# Side-chain changes in a minibinder against 4-hydroxy-4-methyl-2-oxoglutarate aldolase

The target is 4-hydroxy-4-methyl-2-oxoglutarate aldolase, or possibly one domain of it. The site consists mostly of loops, with a little helix and strand.

Target sequence: MHALFSTCDLCDAHRDALHTDALRVLPPVFRSFGKISRFRGKIATVQCHDDNALVRATLESAGMARVLVVDGAASMKRALLGGNLAALASQNGWAGVLVNGCVRDVHEILQVPIGVLALASMPAPPEKHGKGRVDAVVTIQDVIVRPGEWLYADEDGVIISREQLGLAL

The binder has 78 residues and meets the site with two helices.

Starting binder: KHYTPAEIRKMFSFLGEDERNYPLPLAAVENAIAGVLNSPKKDPKKDAQKLKNLYASQSAIKDELAEVFEALRAVAKL

Structure prediction before any mutation:
Amino acid sequence: MHALFSTCDLCDAHRDALHTDALRVLPPVFRSFGKISRFRGKIATVQCHDDNALVRATLESAGMARVLVVDGAASMKRALLGGNLAALASQNGWAGVLVNGCVRDVHEILQVPIGVLALASMPAPPEKHGKGRVDAVVTIQDVIVRPGEWLYADEDGVIISREQLGLAL
Amino acid sequence: KHYTPAEIRKMFSFLGEDERNYPLPLAAVENAIAGVLNSPKKDPKKDAQKLKNLYASQSAIKDELAEVFEALRAVAKL
């Protein structure tokens, strides 16, 4: 969901929590691919490796302004999200998708009104065998991310909070 | 509260250009709802479940918009 906040302002306001289990910062390795660069939401997770069947199944459900965090094990071998799944996520009310891995169809994703963060683009399509887990605790670039936590993303980076933070107006 | 598109645009004019994308996520969900309702091919069980999911997402996004709009009104004195 596009929201009124700044990750810098949130970090400034929560200095005592910063770099603790309450408020973590993802390493600055994610690139923005979607139409919306500032987004937030309660976290849902999928863990998978070069197989996006569970990503699709999750994005087909009610997004409810959540952010899906996909732990693709940082694989550079296949994309986990393309233009069709980005559009599906938007239609179902997801605020965004963060992919610890790759995306494809970059020109299509850019037109979709959700947040999409990923490590890189990769034209190779995923497998669709259904391997992986839904609602798992995942590790994203050495940072623990749990279902039900909160993600805030903008042009400066991504922070993960145990609790919902207030609007920084 | 229900805001018109014109009211949303006016509120966001105080925040700058990037915030003009704010209504697009709700519009995408509402277009998906219309697509199910207007489809000539019906599957009552699957359509009912899809609409339930879409209405849940619509409600969640509207609740977030209401919180944001209250904050915007305080800042922009609308």
């Amino acid at each position: 969901m596009h929201a009124l906040f700044s990750t810098c302002d949130l970090c400034d306001a929560h200095r005592d929590a910063l770099h603790t289990d309450a408020l973590r910062v993802l390493p600055p390795v994610f690139r923005s691919f979607g139409k919306i660069s500032r987004f937030r939401g309660k976290i849902a997770t999928v863990q998978c490796h070069d197989d996006n069947a569970l990503v699709r199944a999750t994005l087909e459900s009610a997004g409810m302004a959540r952010v899906l965090v996909v732990d693709g094990a940082a694989s550079m071998k296949r994309a986990l999200l393309g233009g069709n799944l980005a559009a599906l996520a938007s239609q179902n009310g997801w605020a965004g998708v963060l992919v610890n891995g790759c995306v494809r169809d970059v020109h299509e994703i850019l037109q979709v009104p959700i947040g999409v963060l990923a490590l890189a683009s990769m034209p190779a399509p995923p497998e669709k065998h259904g391997k992986g887990r839904v609602d798992a605790v995942v590790t994203i670039q050495d940072v623990i991310v749990r279902p039900g936590e909160w993600l805030y993303a903008d042009e400066d980076g991504v922070i993960i909070s145990r609790e919902q933070l207030g609007l920084a107006l | 509260k229900h805001y018109t598109p014109a009211e949303i645009r006016k509120m966001f004019s105080f925040l700058g250009e990037d915030e003009r994308n704010y209504p697009l996520p709700l519009a995408a969900v509402e277009n998906a709802i219309a697509g199910v309702l207007n489809s000539p091919k019906k599957d009552p069980k699957k359509d009912a479940q899809k609409l339930k999911n879409l209405y849940a997402s619509q409600s969640a996004i509207k609740d977030e918009l209401a919180e944001v709009f209250e904050a915007l009104r305080a800042v922009a004195k609308l």

All structures here are modeled, and each verdict on binding is a prediction drawn from the modeled interface, not a measurement. Every variant is made from, and compared with, the best design so far, called the template.

## The binder's helices and the target's loops

The first variant is L72->D, in binder helix 2, where the leucine has no consistent contact with the target. The change is predicted to be very harmful, and the binder cannot be placed reliably. Lost contacts don't explain this, though aspartate may destabilize the helix or the binder's own packing.

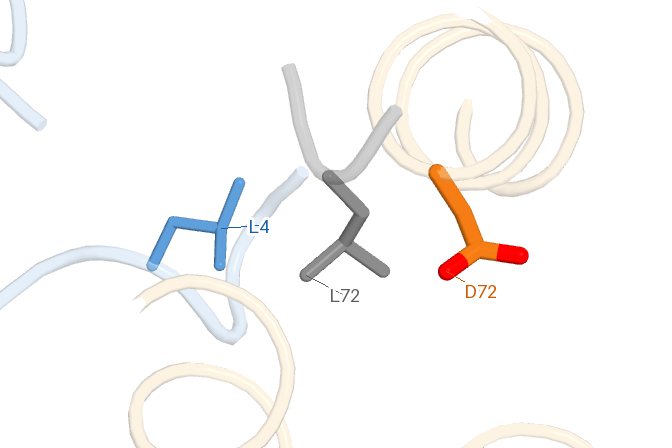
L72->D near target L4, with the old side chain gray, the new one orange and target residues blue. Throughout, dashed lines are the polar contacts of just the one model drawn; only those that persist from model to model count as bonds in the text.

A56->S alters a helix 2 alanine that rests against target M64. The prediction is strongly harmful, with no dependable binding arrangement. A hydroxyl may be a poor partner for methionine's nonpolar side chain, and serine also favors helices less than alanine does.

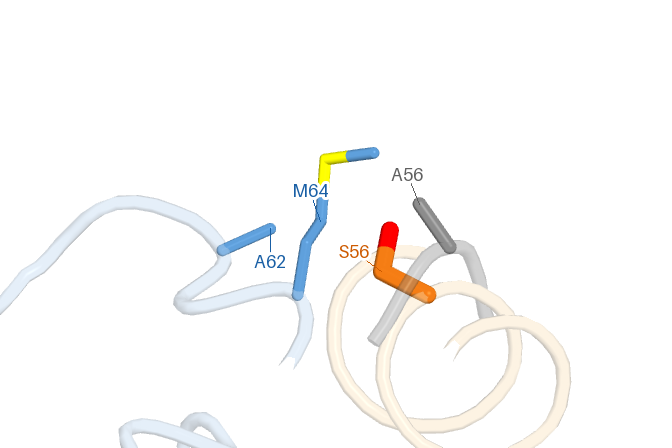
A56->S beside target A62 and M64.

In helix 1, Y22->D replaces a ring that lies against target H2. This too is predicted to be very harmful, leaving the binder's position uncertain. A short, charged side chain plausibly cannot stand in for the ring's broad surface.

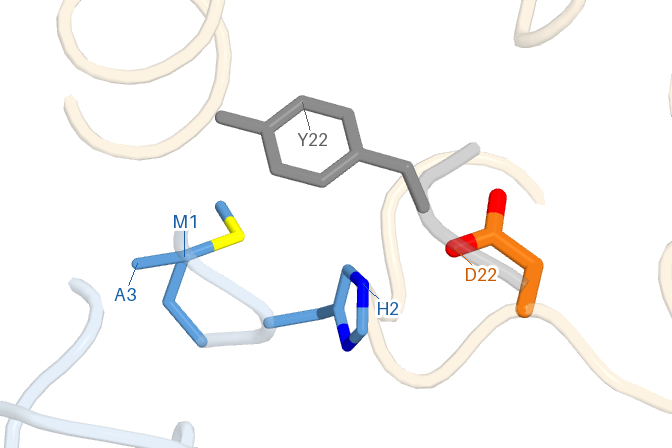
Y22->D overlaid on the template's pose, with target M1, H2 and A3.

P23->E + A56->M changes both helices: the proline has no regular target partner, while the alanine touches target M64. Together they are predicted to be helpful, and this variant becomes the template. Binder E23 makes no lasting contact, M56 stays against target M64, and binder E17 gains a salt bridge to target R38. Methionine may offer more nonpolar surface, or removing proline may relax helix 1, but neither change is tested alone.

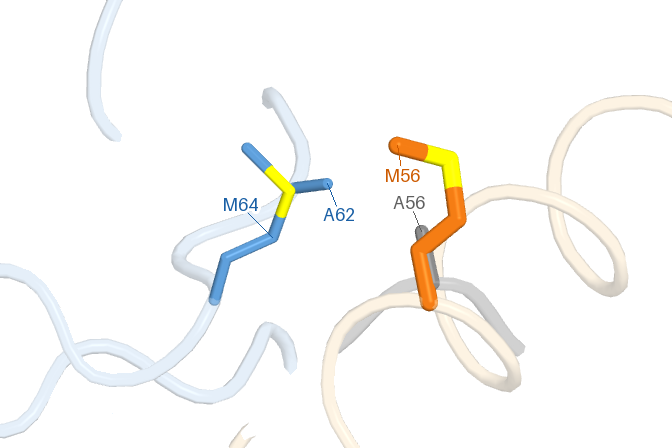
A56->M beside target A62 and M64.

F14->H swaps a helix 1 phenylalanine that has no stable target contact. The swap is predicted to be helpful and is carried forward. H14 now leans on target R38, and the binder shifts. Binder D18 takes over that arginine's salt bridge from E17, binder N21 meets target I36, and binder Y22 hydrogen-bonds to the backbone of target A3, while binder L24 leaves target P113. A more polar ring may suit the arginine's surroundings, although the benefit could come from the wider rearrangement.

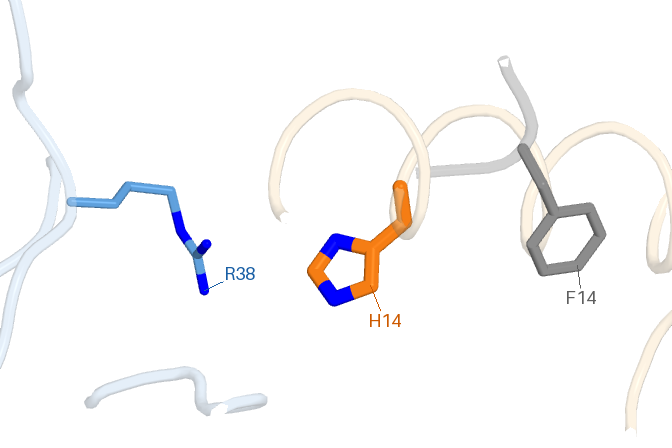
F14->H with target R38, the old binder overlaid on the new pose.

## Around target I36, M64 and N92

L54->K changes a helix 2 leucine that only grazes target Q91 and N92. It is predicted to be severely harmful, and no credible complex emerges. Such light contacts hardly account for the loss, so leucine's shape may matter for holding the binder's helices in place.

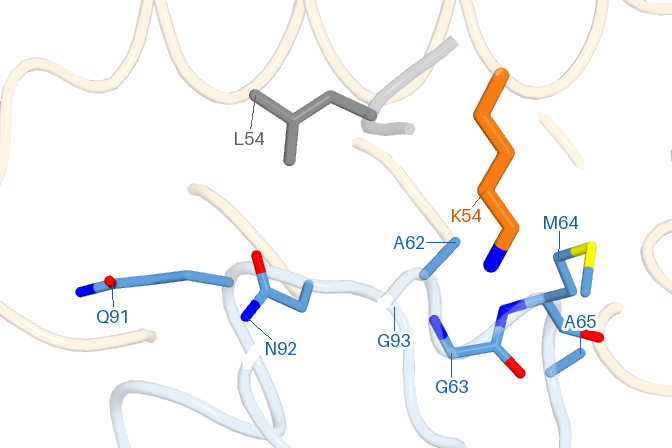
L54->K overlaid on the template's pose, with target A62 to A65 and Q91 to G93.

Y3->F + L54->K pairs that same change with one at a binder loop tyrosine, which has no steady partner on this template. Again the prediction is very harmful, with the binder's placement unresolved. L54->K does this alone, so the variant says little about phenylalanine.

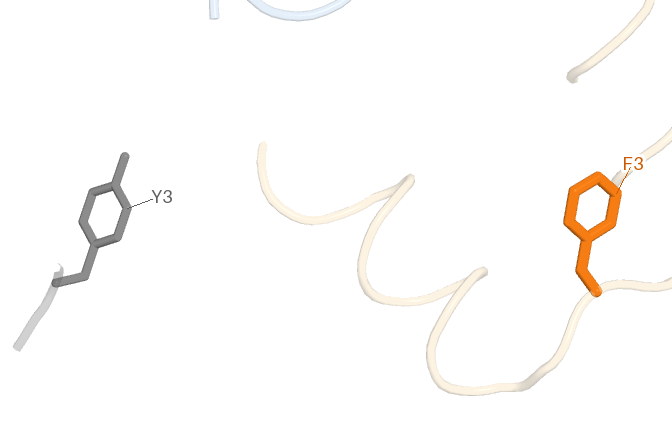
Y3->F overlaid on the template's pose, with no target residue near enough to draw.

L24->W enlarges a helix 1 leucine that sits against target K35. Tryptophan is predicted to be highly harmful here. The model finds no trustworthy fit, perhaps because the rigid double ring needs more room than the neighboring target loops allow.

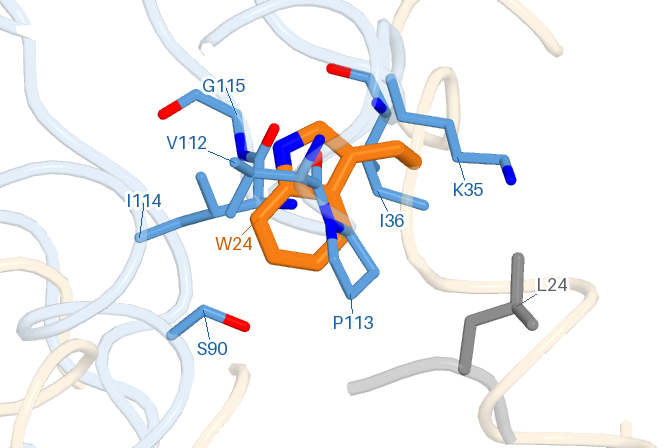
L24->W overlaid on the template's pose, with target residues including K35, I36 and P113.

L54->I exchanges the leucine skimming target Q91 and N92 for its isomer. Even this is predicted to be very harmful, with no well-defined complex. Since lysine and isoleucine both fare badly, charge cannot be the whole explanation. The position seems to depend on leucine's particular shape.

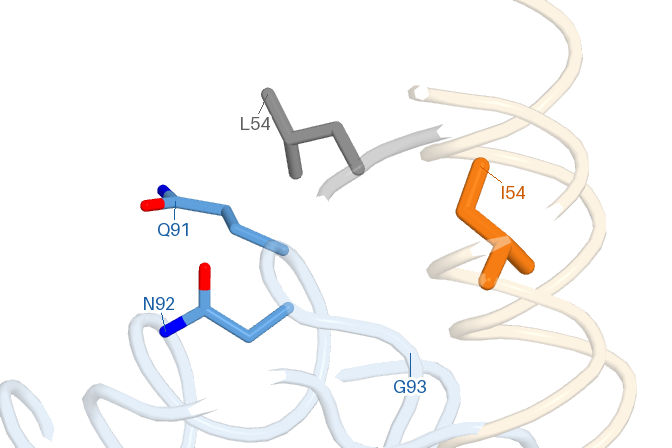
L54->I overlaid on the template's pose, with target Q91, N92 and G93.

A60->W replaces a helix 2 alanine in contact with target M64. The change is predicted to be strongly harmful, and the binder has no convincing placement. Alanine probably permits a close approach that tryptophan obstructs.

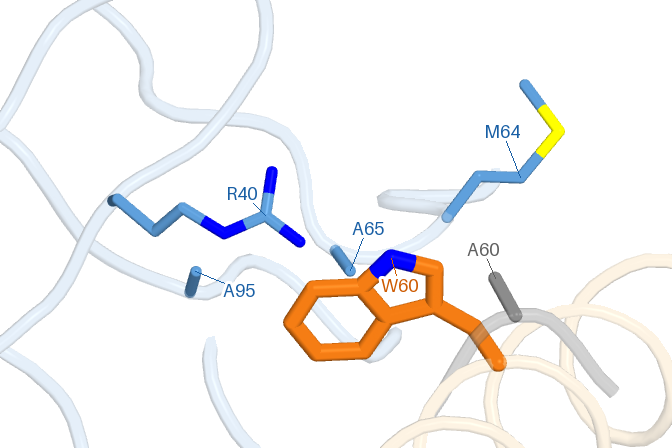
A60->W overlaid on the template's pose, with target R40, M64, A65 and A95.

P25->M substitutes a helix 1 proline that touches target P113. This is predicted to be very helpful, giving a new template. M25 nestles against target I36 and A95. Elsewhere, binder Y3 reaches target L169 and binder M11 meets target L4 and L169, while binder D18 loses target L4 and binder Y22 loses target A3. The flexible nonpolar chain likely fits this hydrophobic patch, and removing proline may also let the helix settle differently.

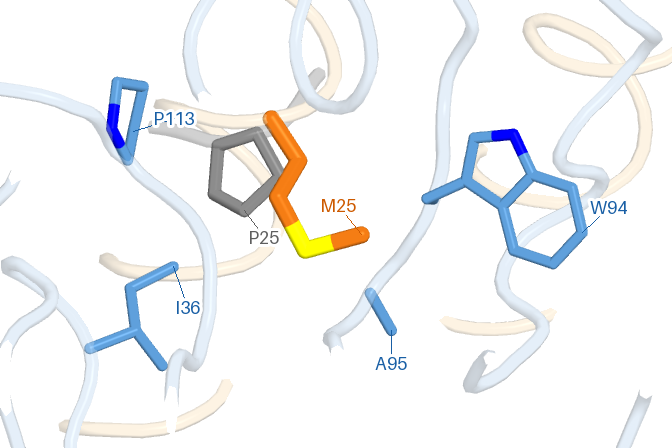
P25->M among target I36, W94, A95 and P113.

## The target's arginines and chain termini

Y22->H changes a tyrosine that now only brushes target R40. It is predicted to be harmless, with no clear gain, so the template stays. H22 has no persistent target contact. The contrast with aspartate may mean that a ring suffices, or that the position matters less on this template.

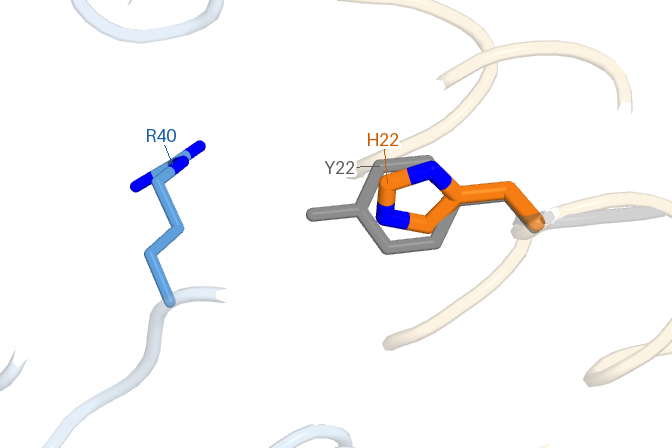
Y22->H near target R40.

D18->A + N53->H removes the helix 1 salt bridge to target R38 and alters a helix 2 residue lying against target A62. The pair comes out about neutral in the prediction and is not kept. A18 has no steady contact, and H53 still meets target A62. Binder E17 forms a salt bridge and binder H14 a hydrogen bond with target R38, while binder L15 gains target A3. These neighbors may compensate for the missing aspartate.

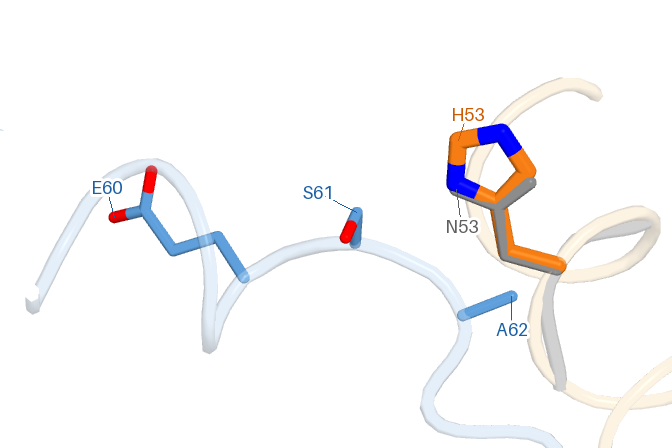
N53->H beside target E60, S61 and A62.

A71->L extends a helix 2 alanine touching target M1. Predicted binding is essentially unchanged, and the template keeps alanine. Leucine reaches target M1, A3 and L4, but extra contact with a possibly mobile terminus may be worth little.

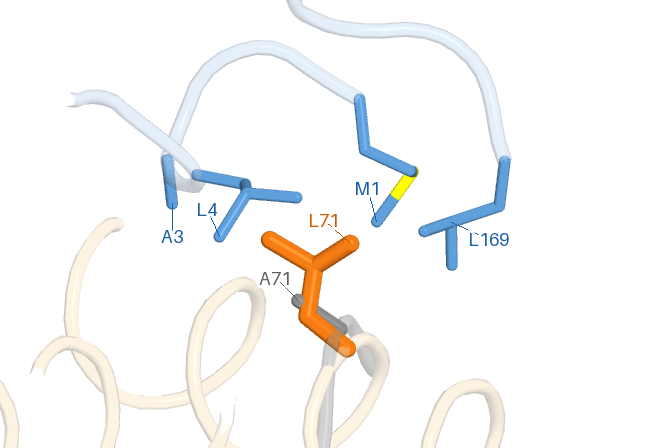
A71->L with target M1, A3, L4 and L169.

Y3->W replaces the loop tyrosine, which now hydrogen-bonds to the backbone of target A168 and rests on target L169. The change is predicted to be harmless but no improvement, and is not adopted. Tryptophan retains the L169 contact without the hydrogen bond, suggesting that the bond is dispensable or that the larger ring offsets its loss.

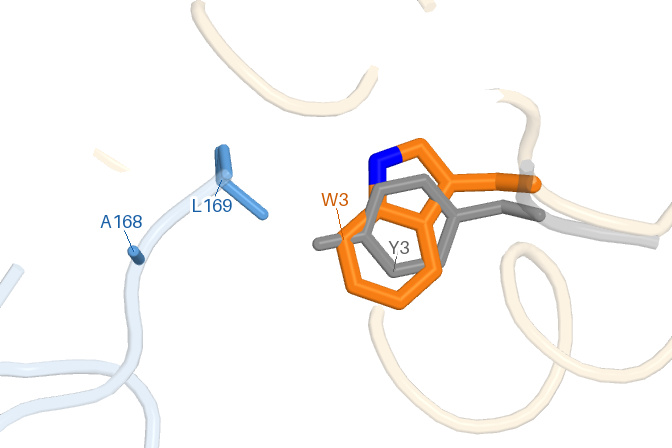
Y3->W beside target A168 and L169.

## The interface as a whole

The best design carries F14->H + P23->E + P25->M + A56->M and is predicted to bind far better than the start.

Final binder: KHYTPAEIRKMFSHLGEDERNYELMLAAVENAIAGVLNSPKKDPKKDAQKLKNLYMSQSAIKDELAEVFEALRAVAKL

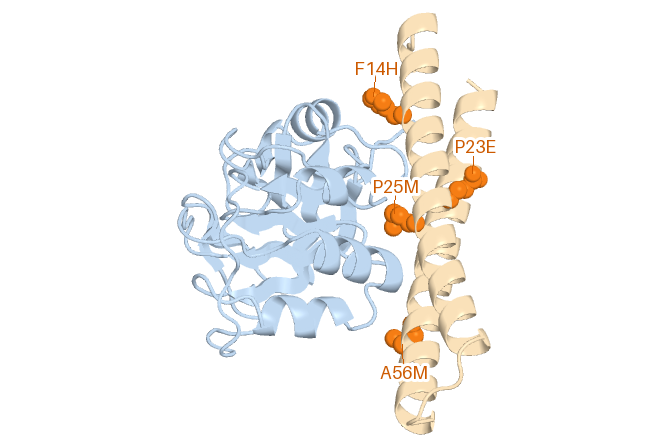
The final complex, with the target pale blue, the binder pale orange and side chains that differ from the start as orange spheres.

On helix 1, the predictions favor methionine at binder position 25 against target I36 and A95, and histidine at 14 with a nearby acidic residue facing target R38. On helix 2, they favor a nonpolar residue at 56 and a small one at 60, both against target M64. The modeled interface also includes contacts from positions never varied: binder S57 hydrogen-bonds to the backbone of target G63, M64 and N92, binder E64 and E67 pair with target R40, and binder M11 lies against target L4 and L169.

Binder positions 3, 22 and 71 tolerate tryptophan, histidine and leucine respectively, without predicted gain. The predictions favor keeping the binder's leucines at 24, 54 and 72, and avoiding tryptophan at 24 or 60, aspartate at 22 or 72, serine at 56, and lysine or even isoleucine at 54.